Side-chain changes in a nanobody designed against a RelE/ParE family toxin

Target sequence: MMVEYAASARRDLEGIAAYYRIASGAEVAKLASEHLRHVIDLIAKNPRIGRVVAGRPQVRAFVVPNYPYKLFYRERDNATEILRIYHTSRRPF

Starting nanobody sequence: QVKLEESGGGSVQTGGSLRLTCAASGRTSSIFVVGWFRQAPGKEREFVSGIRLRGGIAGYADSVKGRFTISRDNAKNTVDLQMNSLKPEDTAIYYCAAATVFRGFRSEGNYDYWGQGTQVTVSS

The predicted pose of the binder on its target:
Amino acid sequence: MMVEYAASARRDLEGIAAYYRIASGAEVAKLASEHLRHVIDLIAKNPRIGRVVAGRPQVRAFVVPNYPYKLFYRERDNATEILRIYHTSRRPF
Amino acid sequence: QVKLEESGGGSVQTGGSLRLTCAASGRTSSIFVVGWFRQAPGKEREFVSGIRLRGGIAGYADSVKGRFTISRDNAKNTVDLQMNSLKPEDTAIYYCAAATVFRGFRSEGNYDYWGQGTQVTVSS
Repeated sequence: MMVEYAASARRDLEGIAAYYRIASGAEVAKLASEHLRHVIDLIAKNPRIGRVVAGRPQVRAFVVPNYPYKLFYRERDNATEILRIYHTSRRPF
Repeated sequence: QVKLEESGGGSVQTGGSLRLTCAASGRTSSIFVVGWFRQAPGKEREFVSGIRLRGGIAGYADSVKGRFTISRDNAKNTVDLQMNSLKPEDTAIYYCAAATVFRGFRSEGNYDYWGQGTQVTVSS
């Protein structure tokens, strides 16, 4: 049930918080960070919730509800490692 | 699908108040954010106010802070914009917009569903 973050995942989290702080203010950024943390906790408790990534059988992806992000993670012996947090693509209008 | 319908527009004198309502129907349980935008004649559509439906956090354009208040009514599936101390500069068509994914309040591109608009006219 331990959660570990790759260095790139920590930078991804910081970038997301910075984006929402600039776009919508500090309170909104705090709520976005809290939401991401809650989803990561859910993954740690239920590591098979994400779909296996094609071509990377040890890596899973989970779409974050209500935010435009996808979490990439893998299971280690005693931890869930968060690898990346990527923005989902926007569709053209 | 989600449908949005604005109501409450009309004419009022400077200093007056109006309350706009955005009513959502269809698959409304997936809506996470609602915004209000406005378009005055000859201008681009601009952000007015927005609200996250979970937690109720609201944002406002600087031009309306302190005069406009956005609120939600989960029981009625509505979002209201109370507009006080209205000025002629507030004259515009007001549009309600909604999305299931929160990308920030301010950009039109962040919203997937739009109402048809309601006219607000503030006379001197």

The target is a RelE/ParE family toxin of a type II toxin-antitoxin system from an unclassified Bradyrhizobium, and the binder is a 124-residue nanobody (VHH). The site comprises the target's helix and loop residues from Y19 to L31, together with a loop bearing N66, Y67 and P68. Every structure and binding effect described here is a computational prediction, not a measurement. Numbering is sequential along each chain and follows no antibody scheme.

In the starting design, F32 of CDR1 lies against target N66 and Y67, while R52 and I57 of CDR2 meet target L31. CDR3 places V101, F102 and R103 against the site, and its backbone hydrogen-bonds to target Y19, Y20, S24 and N66. Each variant is made from, and compared with, the current lead, which is the best design up to that point.

(1) Following a change of V to F at position 101, the binder is predicted to bind the target less tightly. V101 fits against target N66, Y67 and P68, whereas the variant cannot be placed on the target with confidence. The ring may be too bulky for this spot. Valine stays.

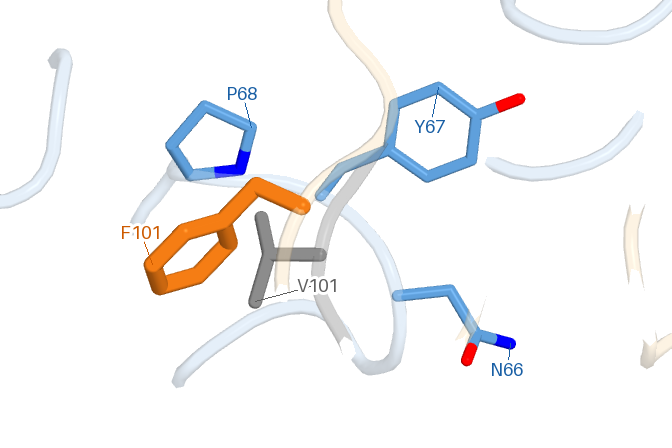
V to F at position 101, with the old side chain gray, the new one orange, and target N66, Y67 and P68 blue. Throughout, dashed lines are the polar contacts of just the one model drawn; the text follows the consensus of the predictions, so the two can differ.

(2) If N changes to I at position 110, predicted affinity decreases. This CDR3 residue has no steady contact with the target, and the variant has no reliable bound model, so the contacts do not explain the loss. The change is dropped.

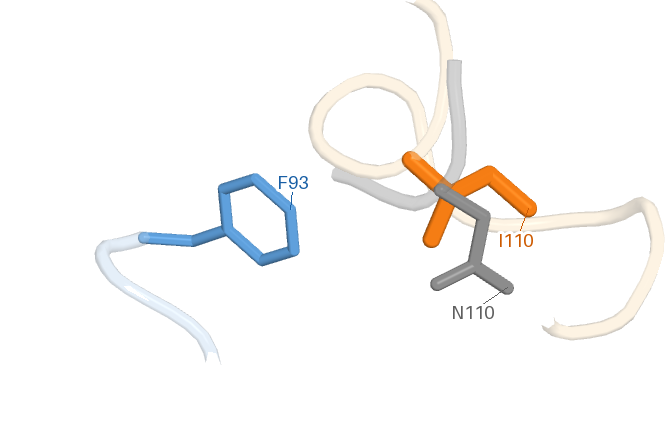
N to I at position 110, with target F93.

(3) Introduced together, F to V at position 102, R to T at 106, N to Y at 110 and Y to L at 111 are a predicted setback for binding. Of these CDR3 residues, only F102 is well engaged, against target Y20, V28 and Y67; R106 merely brushes target A23. The variant's placement is uncertain. Loss of the F102 ring is a plausible cause but is not isolated, and none of the four is kept.

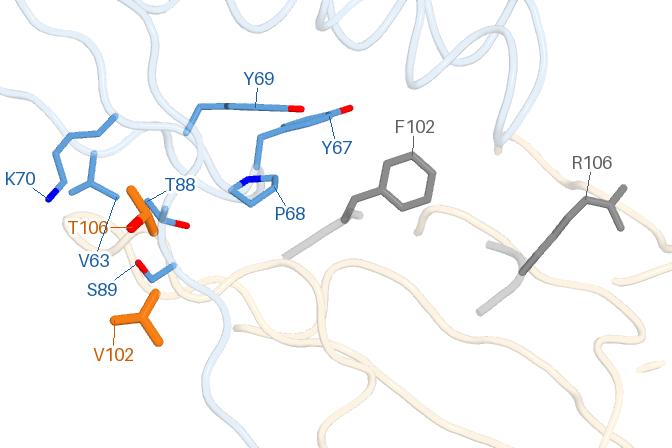
F to V at 102 and R to T at 106, overlaid on the earlier pose, with target residues including Y67, P68 and Y69.

(4) I to Y at position 57, R to E at 103, F to R at 105 and Y to F at 111, when placed in the current lead, shift predicted binding unfavorably. Beforehand, I57 touches target L31, R103 touches target P68, and the backbones of R103 and F105 hydrogen-bond to target Y19 and S24, respectively. Afterward, no dependable complex emerges. The altered charges or the added bulk at 57 could be responsible, and the set is discarded.

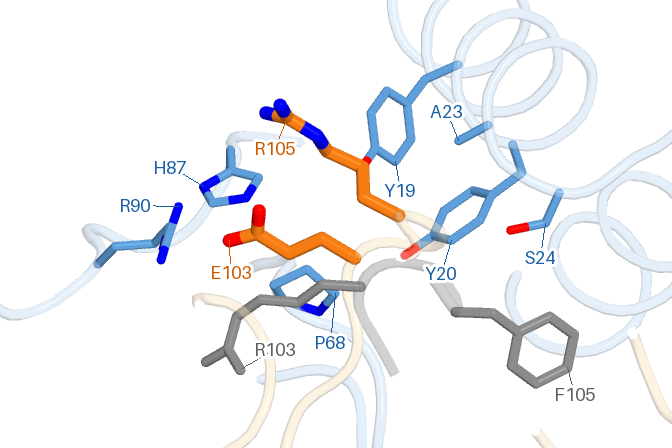
R to E at 103 and F to R at 105, overlaid on the earlier pose, with target residues including Y19, S24 and P68.

(5) Changing F to K at position 32, F to N at 102, F to D at 105 and N to Q at 110 is predicted to weaken binding. Three interface rings become polar or charged groups, including the two that lie against target Y67, and the binding mode becomes unclear. The site may need that nonpolar surface, although no single change can be blamed. The current lead stands.

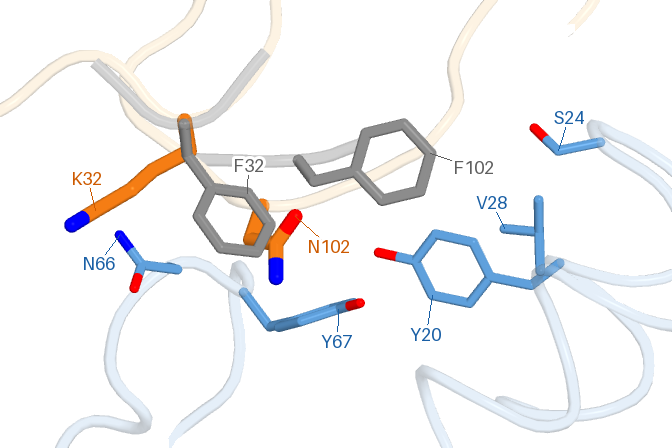
F to N at 102 and F to K at 32, overlaid on the earlier pose, with target Y20, S24, V28, N66 and Y67.

(6) With R to Y at position 103, the binder's modelled hold on the target loosens. R103 lies along target P68 and bonds to target Y19 through its backbone, but the variant has no well-defined position. A rigid ring may fit less readily than the flexible arginine, which is retained.

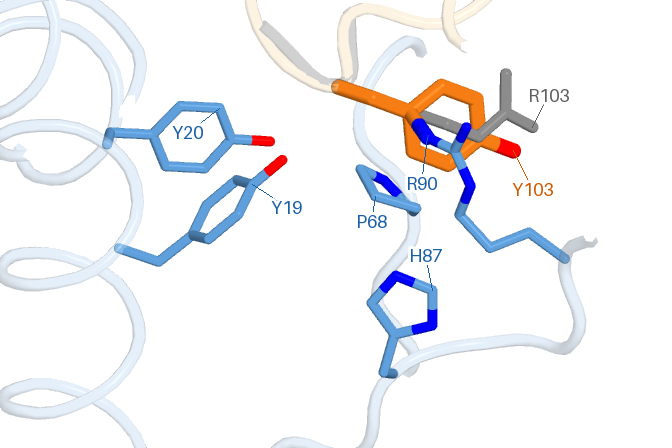
R to Y at position 103, with target Y19, Y20, P68, H87 and R90.

(7) Following F to N at position 102 alone, the binder is expected to bind less tightly. F102 nestles among target Y20, V28 and Y67, with backbone hydrogen bonds to target Y20 and N66. The variant gives no trustworthy complex and is set aside. Asparagine has the same backbone groups, so the loss probably reflects a need for a nonpolar side chain here.

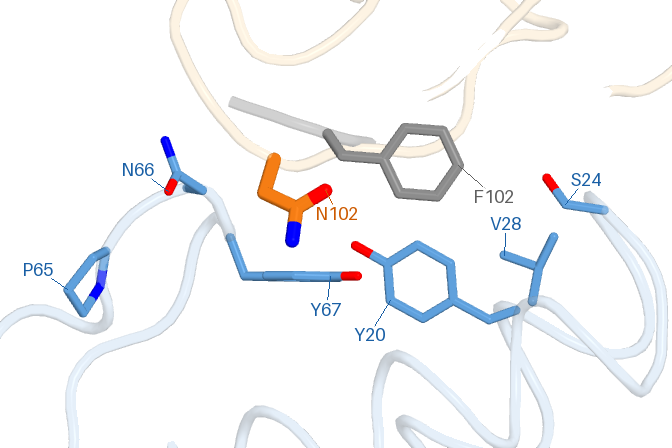
F to N at position 102, overlaid on the earlier pose, with target residues including Y20, V28, N66 and Y67.

(8) If Y changes to F at position 111, predicted affinity stays about the same. Neither residue makes a lasting contact with the target, which is consistent with the hydroxyl contributing little. The current lead keeps Y111.

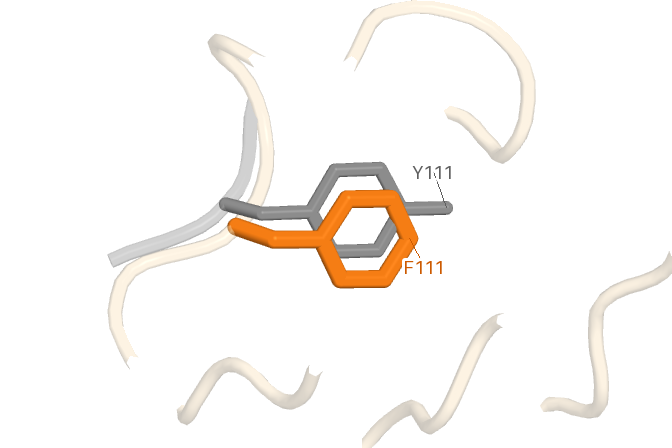
Y to F at position 111, with no target residue near enough to be drawn.

(9) Introduced into this binder, V to M at position 101 is a setback for predicted binding. Valine's fit against target N66, Y67 and P68 again gives way to an uncertain placement. Methionine and phenylalanine are both nonpolar, so valine's compact shape seems to matter, and it remains.

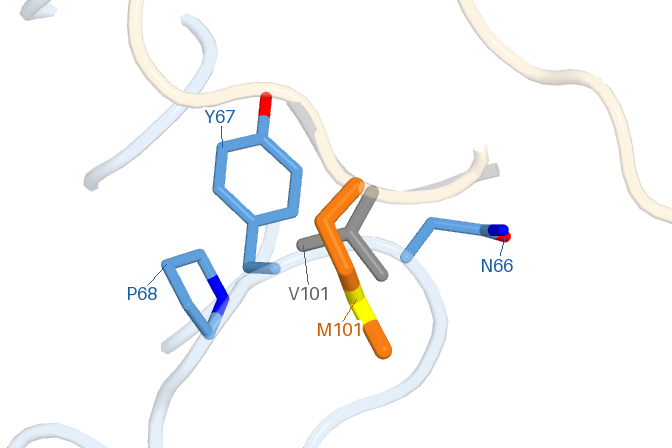
V to M at position 101, with target N66, Y67 and P68.

(10) R to I at position 52, when placed in the current lead, shifts predicted binding favorably by a large margin. R52 touches target L31 and hydrogen-bonds to target Y67. I52 gives up that bond but contacts both V28 and L31 of the target, and binder R54 gains a hydrogen bond to target H35. A branched hydrocarbon probably suits this aliphatic patch better than a long, charged side chain. This variant becomes the current lead.

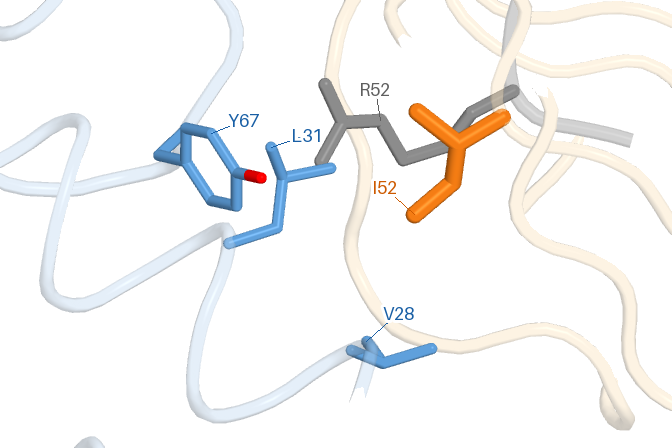
R to I at position 52, with target V28, L31 and Y67.

(11) Changing F to I at position 105 weakens predicted binding. In the current lead, F105 rests on target S24, which I105 only grazes. With its present neighbors, the smaller side chain appears to cover the target less well, so F105 stays.

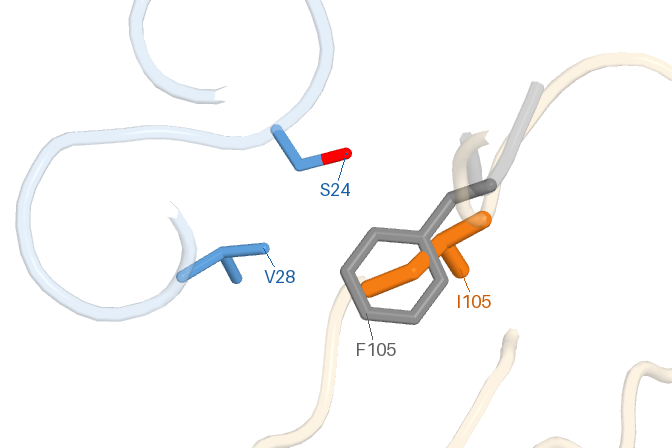
F to I at position 105, with target S24 and V28.

(12) With I to L at position 52, I to V at 57, V to Y at 101 and F to L at 102, the computed hold on the target loosens greatly. The original CDR2 pair covers target E27, V28 and L31, and the CDR3 pair meets target Y20, V28 and the N66 to P68 loop. The variant cannot be positioned reliably and is dropped. Tyrosine at 101 is a suspect, given the earlier results with larger residues there, but the four effects cannot be separated.

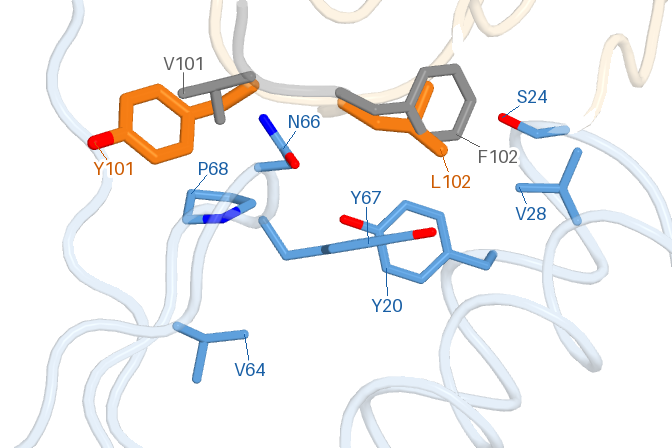
F to L at 102 and V to Y at 101, with target residues including Y20, V28, N66, Y67 and P68.

(13) Following F to Y at position 32, I to T at 57, V to A at 101 and G to S at 104, the binder is predicted to bind less tightly. Y32 adds a hydrogen bond to target Y67, and T57 adds one to target E27 while losing target L31. A101 no longer reaches target P68. S104 only skims target Y19 and S24, while binder R103 gains packing against target Y19. The lost nonpolar contacts may outweigh the gains, and the set is not kept.

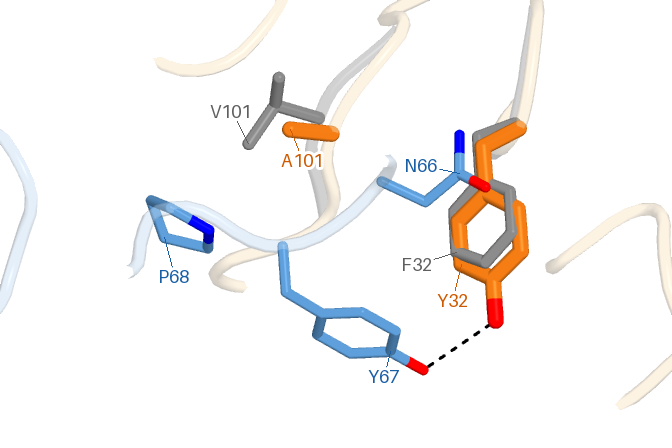
V to A at 101 and F to Y at 32, with target N66, Y67 and P68.

(14) If F changes to R at position 105, predicted affinity falls sharply. The ring's packing against target S24 is replaced by a hydrogen bond to that residue's backbone. The bond probably cannot repay the lost packing and the cost of drawing a charged group away from water. The change is rejected.

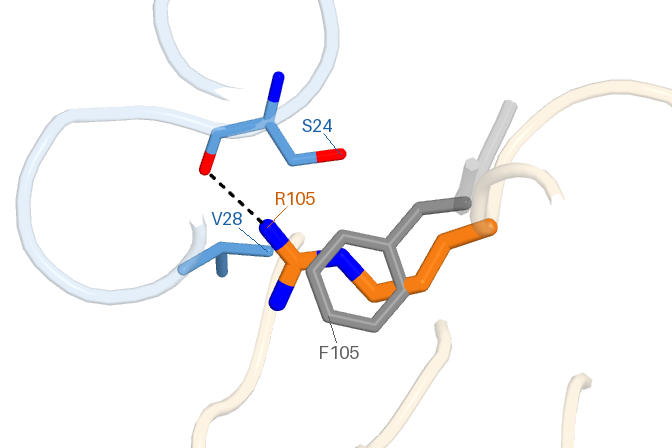
F to R at position 105, with target S24 and V28.

(15) Introduced alone, F to Y at position 32 is a predicted improvement for binding. The ring still lies against target N66 and Y67, and it now hydrogen-bonds to Y67 as well. The benefit likely comes from adding a bond without giving up packing, which suggests that the loss in variant 13 arises from the accompanying changes. Y32 joins I52 in the current lead.

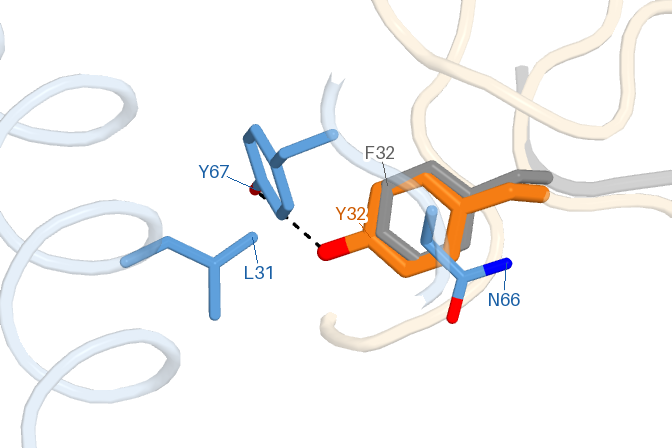
F to Y at position 32, with target L31, N66 and Y67.

(16) R to F at position 106, when placed in the current lead, leaves predicted binding about where it is. R106 has no stable partner on the target, whereas F106 meets target A23. The backbone of binder F105 also gains a hydrogen bond to target S24, but binder R103 loses contact with target P68. These effects may cancel, and the current lead is unchanged.

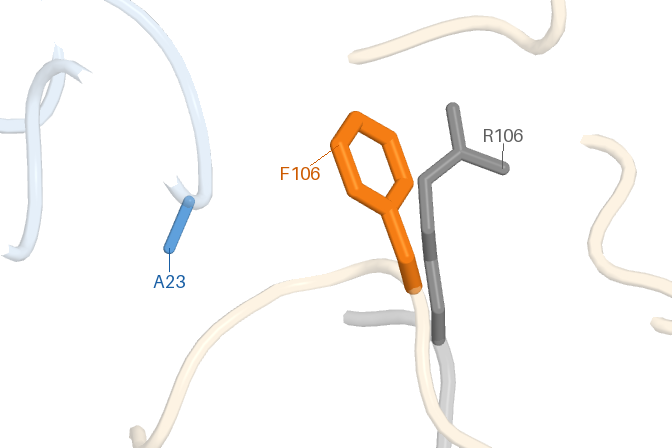
R to F at position 106, with target A23.

(17) Changing I to T at position 57, F to L at 102, F to I at 105 and R to F at 106 improves predicted binding. T57 adds target V28 to the contacts with target E27 and L31. L102 loses target V28 but preserves the backbone hydrogen bonds and the packing against target Y20 and Y67. Where F105 only grazes the target in the current lead, I105 rests on target S24 and hydrogen-bonds to it through the backbone. F106, replacing an unengaged arginine, spans target I22 to G25, and both I105 and F106 form main-chain hydrogen bonds with target A23. Binder I52 and R103 lose their packing against target V28 and P68, respectively. Since I105 alone is unfavorable and F106 alone is neutral in earlier predictions, the changes may cooperate to seat CDR3, though none can be credited individually. All four enter the current lead.

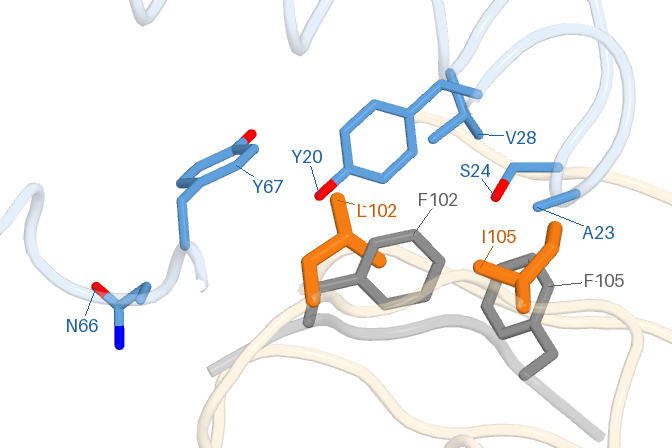
F to L at 102 and F to I at 105, with target Y20, A23, S24, V28, N66 and Y67.

(18) With F to L at position 106, the predicted hold on the target loosens. L106 keeps the main-chain bond with target A23 and still touches target A23 and S24, but it loses target I22 and G25. The broad ring apparently covers this stretch better than leucine does, and F106 is retained.

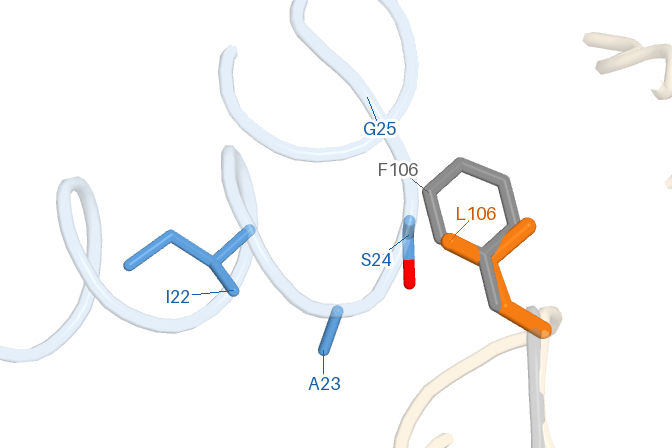
F to L at position 106, with target I22, A23, S24 and G25.

The best design overall is variant 17, which differs from the start by Y32, I52, T57, L102, I105 and F106. It is predicted to bind far better than the starting design, and its interface is modelled with confidence.

Final sequence: QVKLEESGGGSVQTGGSLRLTCAASGRTSSIYVVGWFRQAPGKEREFVSGIILRGGTAGYADSVKGRFTISRDNAKNTVDLQMNSLKPEDTAIYYCAAATVLRGIFSEGNYDYWGQGTQVTVSS

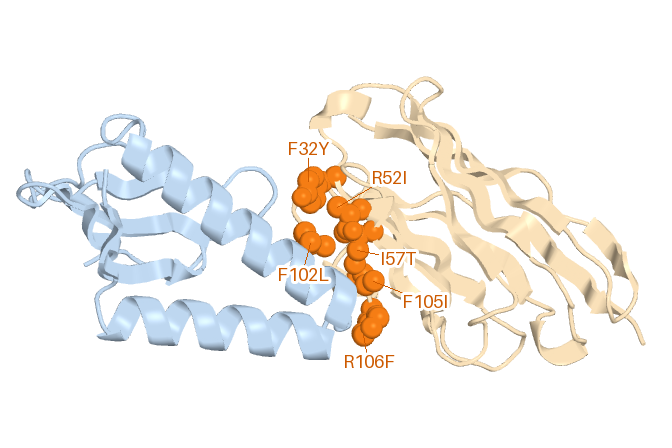
The whole final complex, with the target pale blue, the binder pale orange, and side chains that differ from the start as orange spheres.

Against this target, the predictions favor close nonpolar packing around a CDR3 whose backbone, at positions 100, 102, 103, 105 and 106, hydrogen-bonds to target Y19, Y20, A23, S24 and N66. At the target's N66 to P68 loop, they favor tyrosine at binder position 32, a compact valine at 101 and arginine over tyrosine at 103. Position 102 suits a sizeable nonpolar residue against target Y20 and Y67, either phenylalanine or, in the final combination, leucine. Near target L31, isoleucine is strongly preferred to arginine at binder position 52. An aromatic ring at 106 covers target I22 to G25 when accompanied by T57, L102 and I105, and these four are supported as a set. The predictions argue against larger residues at 101, asparagine at 102, arginine at 105 and isoleucine at 110, and against gaining a hydrogen bond at the expense of nonpolar contact.